Designing a helical minibinder against FliJ

The N-terminal helix of the flagellar protein FliJ from Salipiger poses a problem of mixed chemistry. A narrow strip of leucine, valine and methionine runs between charged side chains of both signs, so a binder that covers the greasy part must also live beside the charges. The starting design is an 82-residue minibinder with two helices joined by a loop.

The target sequence: MTPKQVRSLELVKRMRKLDLEAKAGRLGELRHKEAMLSGEMARLSDLLMRDNAQQPVETASYIPLFVKSVTAQSKIIEEHLTQTSAEREIQEEAVREAFGEVKSLDIVIGNAKAEIQAVRAKKEAAELEEIALMIHQRGKAHRTIR

The starting binder: MEEEEEEEEEEIEEIEALLEEMYQILEELVEALREARSEGDTRLEEFLIREIRRLSRLIERHIKAMRRLIRARRRRRRKRRR

Predicted starting complex, target first:
């Protein structure tokens, strides 16, 4: 693998990291929405338990309408929560996949760089050996003249 | 209100910075593609074409997100003037 090919892979890795960051941001938005919907569900549940027990006699005839209204709203919020949770699970898988793509490129790039350096080091060693051999031959020739 | 507007301005600035980096990467990928074609490296050429297409789709998604934020900011500023 050439240094130019390694540079191309590094560019793709930068693009994959940007894609991962965007997907992680979307996941954070979905988690926030889930937390808000879950909080609203808890609030509505508390309203049903507390308000029913503490209503004065004069307003007792309104309790069935209040319960019906809160129950209908809770069902709507539950449907939104289910939808958001399903989207979150899909997005979690997308984030895991994007993270794996970045890590796979890290491994390939690292191995390619190590190979390039090994070839370079082998060439340097061969050049130094050739120079040392030339110096040795000159030393032999010099001694013989003697 | 002021806090929400500040957060929206930061998000717009973040997307703008992301787009600048994506355009820089796109320019470098196109240059790498030209080199691969001139060297006859067909496998690398095909790989780079696929990655350029993927980056183009990512850029499009972020442009759409930014336009959405700008329209929302414009609507809020009109409401405050009235």

Nothing here is measured: the complexes are predicted, and each effect on binding is judged from the computed interface. Every mutant is built on and compared with the best design so far, called the reference.

L18I, in the binder's first helix, comes out ahead in the prediction. The leucine rests against target L18, whereas the β-branched isoleucine has no consistent partner, so the contacts do not explain the gain. This mutant becomes the reference.

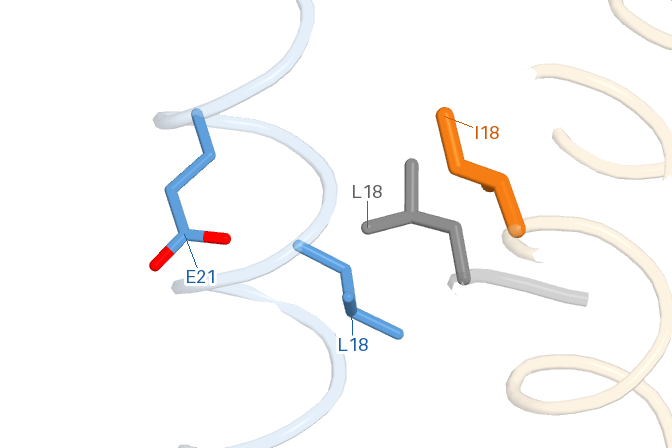
Binder L18I beside target L18 and E21, with the old side chain gray, the new one orange and target residues blue. In every panel, a dashed line is a polar contact in that particular model; some don't hold up in repeat predictions, and the text doesn't count them.

F47V with R54Q, both in the second helix, is far less likely to bind, by the model. In the reference, binder F47 covers target L9 and V12. Binder R54 lies along target M15 and R16, close to the latter's positive charge, and pairs with target D19 and E101. The mutant cannot be placed reliably, perhaps because it gives up both aromatic bulk and salt bridges.

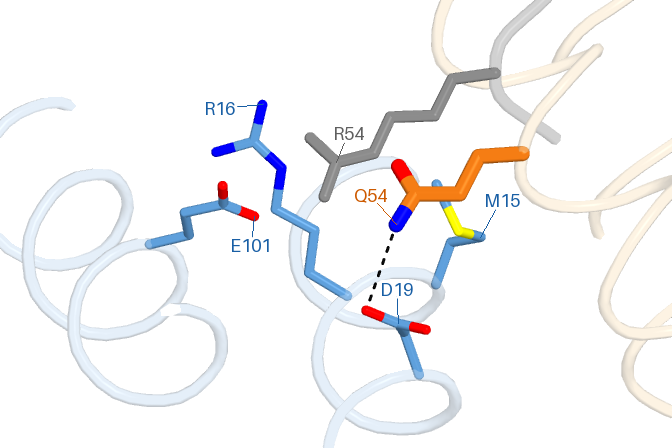
Binder R54Q with target M15, R16, D19 and E101.

The combination of E28I, E35M and F47L underperforms badly in silico, yielding no dependable complex. Binder E28 normally leans on target L11 and forms a salt bridge with target R14, while binder E35 only grazes target K4. Removing two acids from a surface facing basic residues could be costly, but so could shrinking F47.

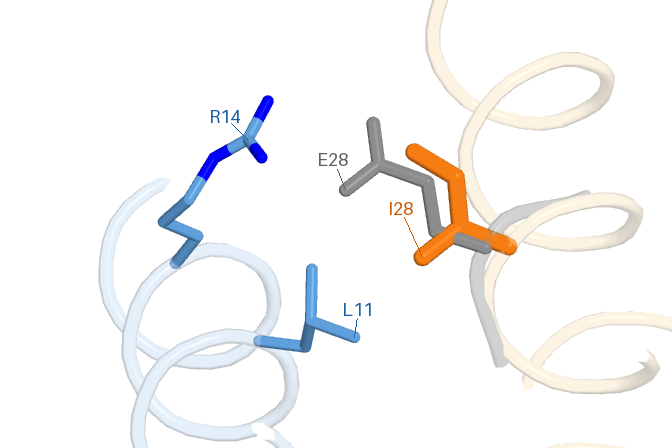
Binder E28I, overlaid on the reference pose, with target L11 and R14.

Two valines in the second helix, L48V and E51V, leave the mutant far behind in the prediction. Binder L48 merely brushes target S8, but E51 both touches target V12 and pairs with target R16. Valine is short, uncharged and a poor helix former, any of which might explain why no convincing pose emerges.

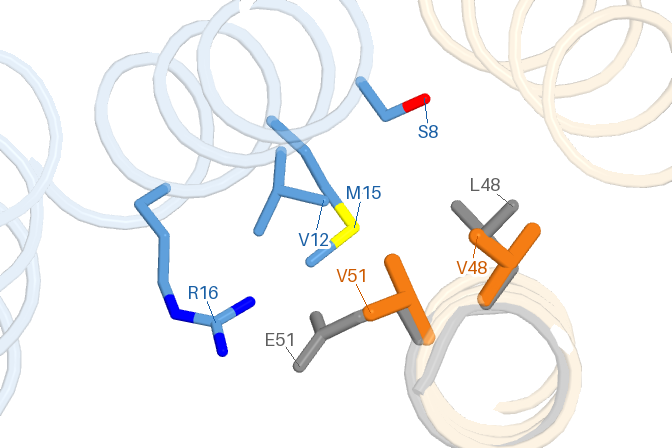
Binder E51V and L48V, overlaid on the reference pose, with target S8, V12, M15 and R16.

E35Q with E51T is predicted to bind more weakly. Binder Q35 skims target K4 as the glutamate does. T51 keeps the contact with target V12 but loses the salt bridge to target R16, and binder R54 also slips off that arginine. This suggests that engaging R16 matters, although the charge lost at position 35 may contribute.

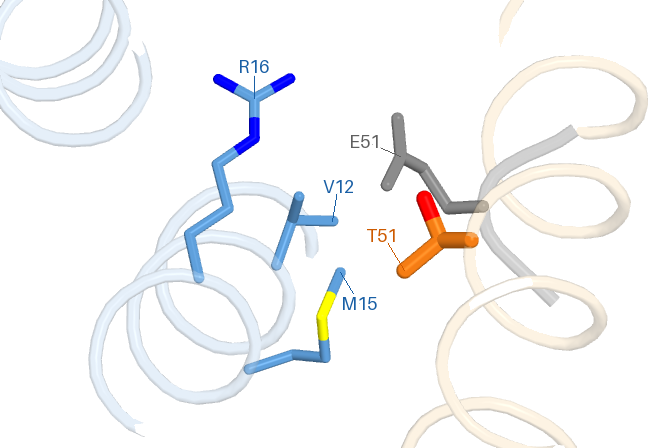
Binder E51T with target V12, M15 and R16.

In the binder's loop, D41L underperforms in silico. The aspartate makes a hydrogen bond to target Q5, which the leucine hardly reaches. A specific polar interaction seems to have been traded for almost no packing.

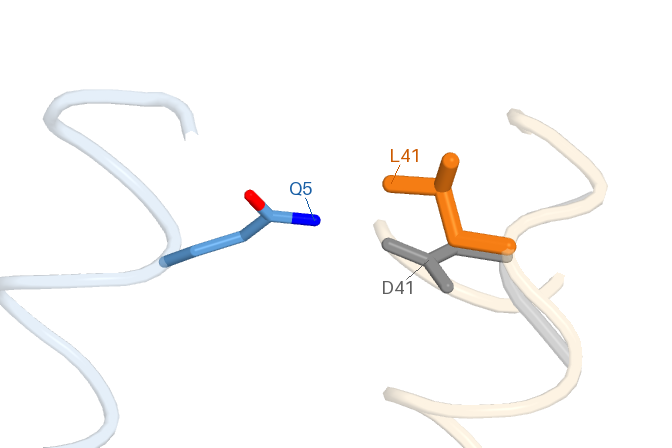
Binder D41L with target Q5.

With E21L, M22F and F47E together, the model finds binding much less likely. Binder E21 and M22 both sit against target L18 in the reference, and the mutant has no trustworthy pose to compare. A carboxylate in place of the ring covering target L9 and V12 is a natural suspect, though the three substitutions cannot be separated.

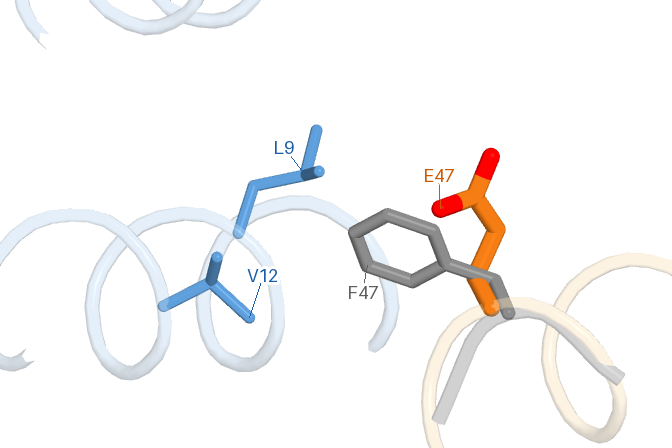
Binder F47E, overlaid on the reference pose, with target L9 and V12.

E35K, late in the first helix, falls far behind in the prediction. Although the glutamate scarcely touches target K4, reversing its charge leaves the binder without a settled position. The likely reason is repulsion from this basic end of the target helix, since charges act beyond direct contact.

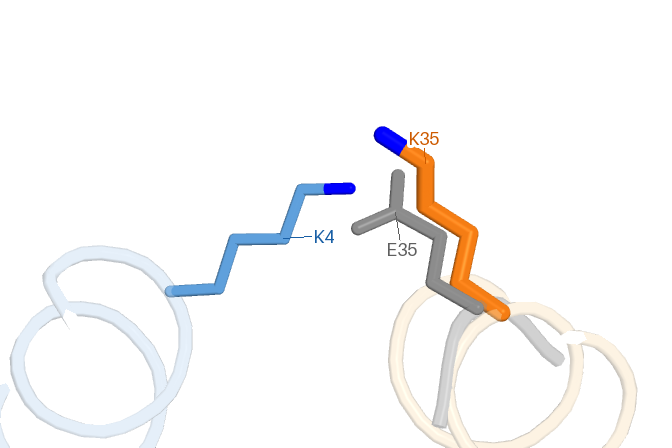
Binder E35K, overlaid on the reference pose, with target K4.

L29M, also in the first helix, is predicted to stabilize the complex. Leucine reaches only target L11, while methionine spans target L11 and V12, and binder E39 now settles against target K4. The longer, flexible side chain appears to fit the hydrophobic strip better. M29 joins I18 in the reference.

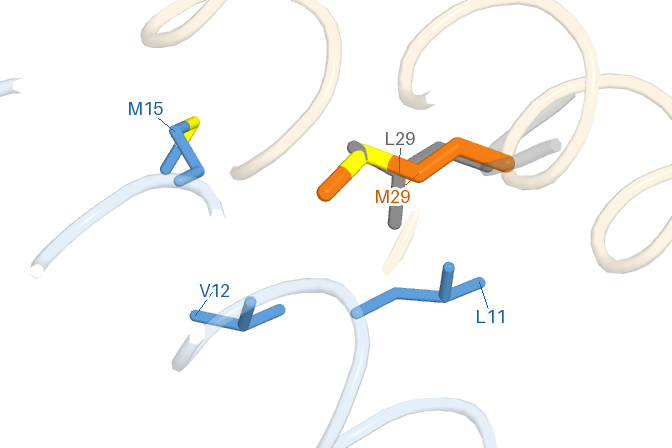
Binder L29M with target L11, V12 and M15.

The second-helix set L44F, L48I and L55M is predicted to destabilize the complex. Binder F44 adds target S8 to the existing contact with target Q5, I48 has no regular partner, and M55 meets target M15 just as leucine does. On the other helix, binder E21 gains a salt bridge to target R14, but M29 loses target L11 and V12, and E39 loses its packing against target K4. Reshaping one helix may disturb the seating of its neighbor.

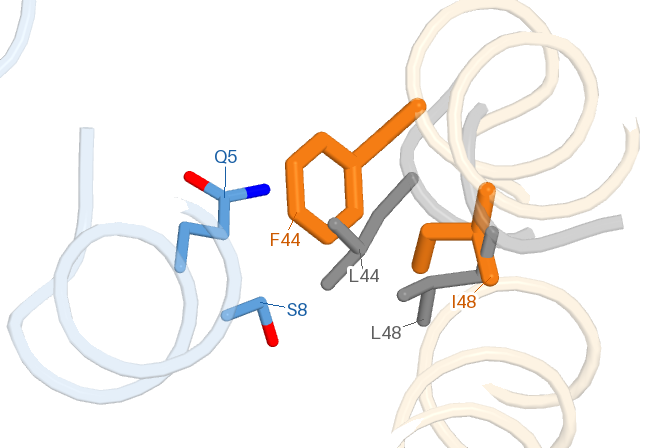
Binder L44F and L48I with target Q5 and S8.

E14R and E21R, two charge reversals in the first helix, give a mutant predicted to bind more tightly. Binder position 14, previously unengaged, now forms a salt bridge with target E29. Binder R21 keeps the contact with target L18 and pairs with target E21, while binder I18 comes to rest on target A22. Arginine plausibly suits this more acidic stretch of the target, and both substitutions are carried forward.

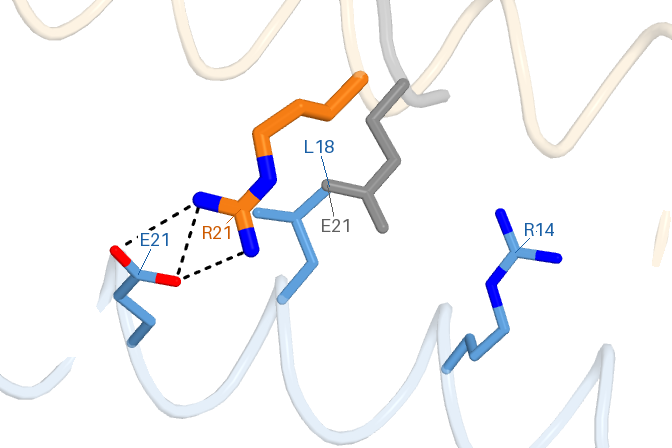
Binder E21R with target R14, L18 and E21.

F47L, L48F and E51A together underperform by a wide margin in silico. The substitutions remove the ring over target L9 and V12 and the acid paired with target R16, and add bulk near target S8. No reliable complex results, so a phenylalanine one position along apparently cannot make up for those losses.

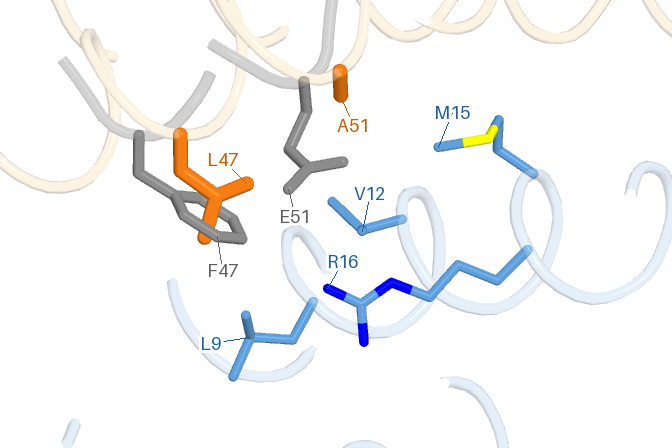
Binder F47L and E51A with target L9, V12, M15 and R16.

A mutant carrying I18L, E28Y and H62M is much less likely to bind, by the model. In the reference, binder I18 touches target L18 and A22, and H62 only skirts A22. Because the starting design accommodates leucine at 18, suspicion falls more on the tyrosine, which cannot form E28's salt bridge to target R14. Without a credible pose, that remains a guess.

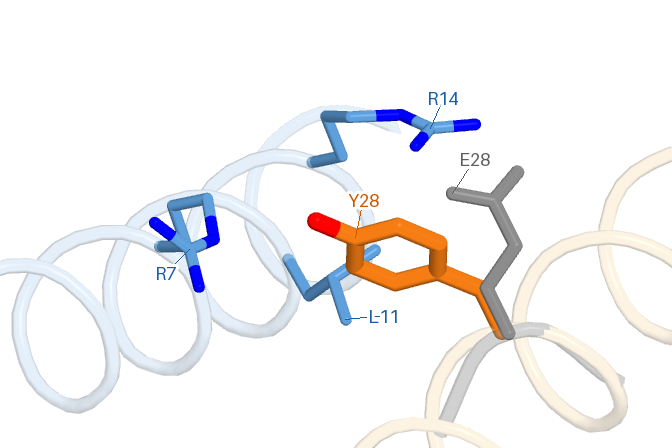
Binder E28Y, overlaid on the reference pose, with target R7, L11 and R14.

E7F, E28Q and R54D come out far behind in the prediction. Binder position 7 exchanges a glancing contact with target H32 for packing against target E29. Q28 stays on target L11, but the salt bridge to target R14 becomes a hydrogen bond. D54 pairs with target R16 while giving up the arginine's packing along target M15 and R16 and its bridge to target E101. These losses seem to outweigh new contacts from binder L44 and F47 to target K4 and S8, respectively.

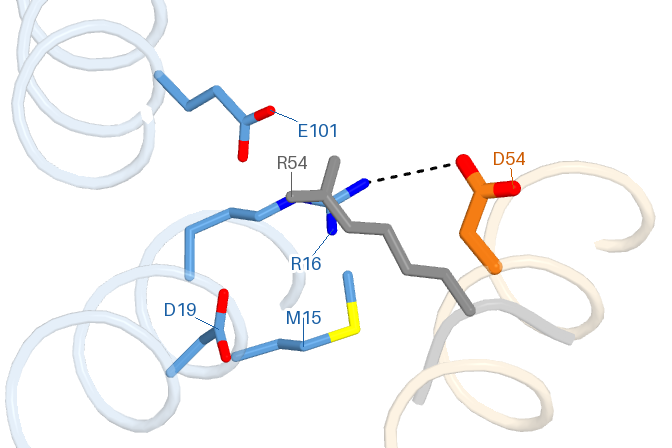
Binder R54D with target M15, R16, D19 and E101.

Weaker binding is predicted for E28D with R54E. Binder D28 retains both the contact with target L11 and the salt bridge to target R14. E54 turns repulsion from target R16 into an ion pair, but the packing against target M15 and R16 and the bridge to target E101 disappear. Either those losses or the shorter reach at position 28 could be responsible.

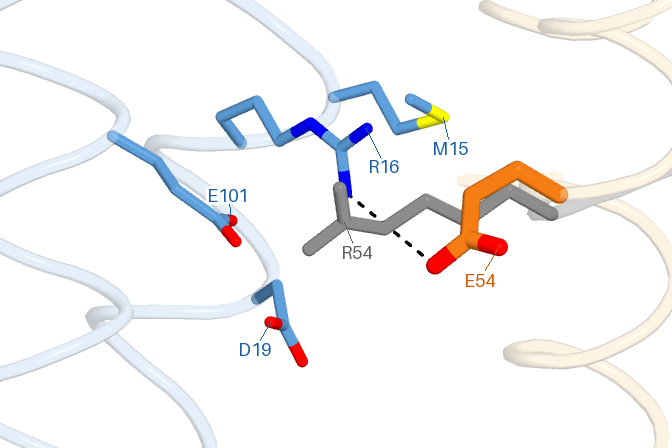
Binder R54E with target M15, R16, D19 and E101.

L48D, R54E and H62Q, all in the second helix, outperform the reference in silico. Binder D48 turns a marginal contact with target S8 into a hydrogen bond, and Q62 remains peripheral to target A22. This time E54 pairs with target R16 while also lying along M15 and R16. Elsewhere, binder I18 gains target E21, I25 shifts from target M15 to L18, and L44 gains target K4. The salt bridges from binder R14 to target E29 and from binder E51 to target R16 are lost. The value of E54 seems to depend on its surroundings, and all three substitutions enter the reference with shared credit.

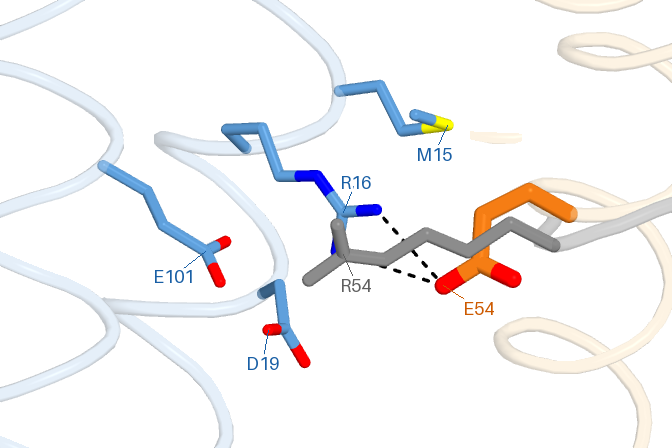
Binder R54E alongside target M15, R16, D19 and E101.

E51D, which shortens a second-helix side chain by one methylene, is predicted to bind far more weakly. The glutamate rests on target V12, but the mutant adopts a different pose, with D51 against target I135 and paired with target R138, near the other end of the sequence. Since charge is conserved, the original site probably needs glutamate's length or its greater helix propensity.

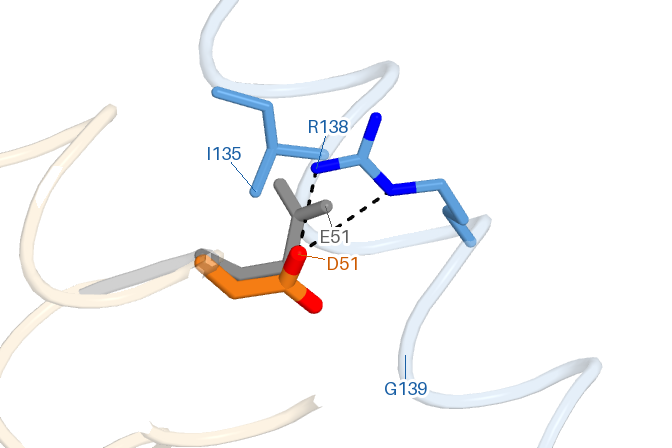
Binder E51D, with the two binders superposed, beside target I135, R138 and G139.

The best design is therefore the reference carrying E14R, L18I, E21R, L29M, L48D, R54E and H62Q. It comes out far ahead of the start in the prediction, with a confidently modelled interface.

Its sequence: MEEEEEEEEEEIERIEAILERMYQILEEMVEALREARSEGDTRLEEFDIREIRELSRLIERQIKAMRRLIRARRRRRRKRRR

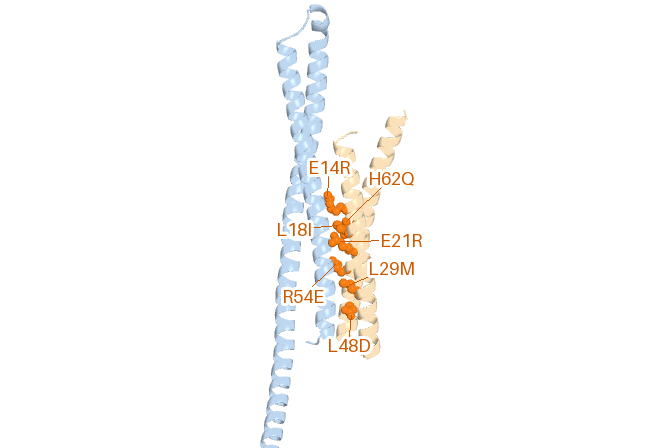
The final complex, with the target pale blue, the binder pale orange and side chains that differ from the start as orange spheres.

The predictions favor a binder that covers target L11, V12, M15 and L18 with nonpolar side chains, here binder M22, I25, M29, F47, L55 and L58, flanked by I18 and L44. Methionine at 29 and isoleucine at 18 each help on their own. Every mutant lacking F47 fares much worse, although none changes it alone.

Around this core, the favored charges complement the target's. Binder E35 and E39 face target K4, with E35 also reaching target R7, while binder E28 and E54 pair with target R14 and R16, respectively. Arginines at binder positions 14 and 21 suit the acidic stretch around target E21 and E29. Binder position 51 appears to need a full-length glutamate over target V12, and aspartates at 41 and 48 can offer hydrogen bonds to target Q5 and S8. The predictions argue against a positive charge at binder position 35, a leucine at 41, and shortening or neutralizing the glutamates at 28 and 51, though the evidence at 28 comes only from combined substitutions.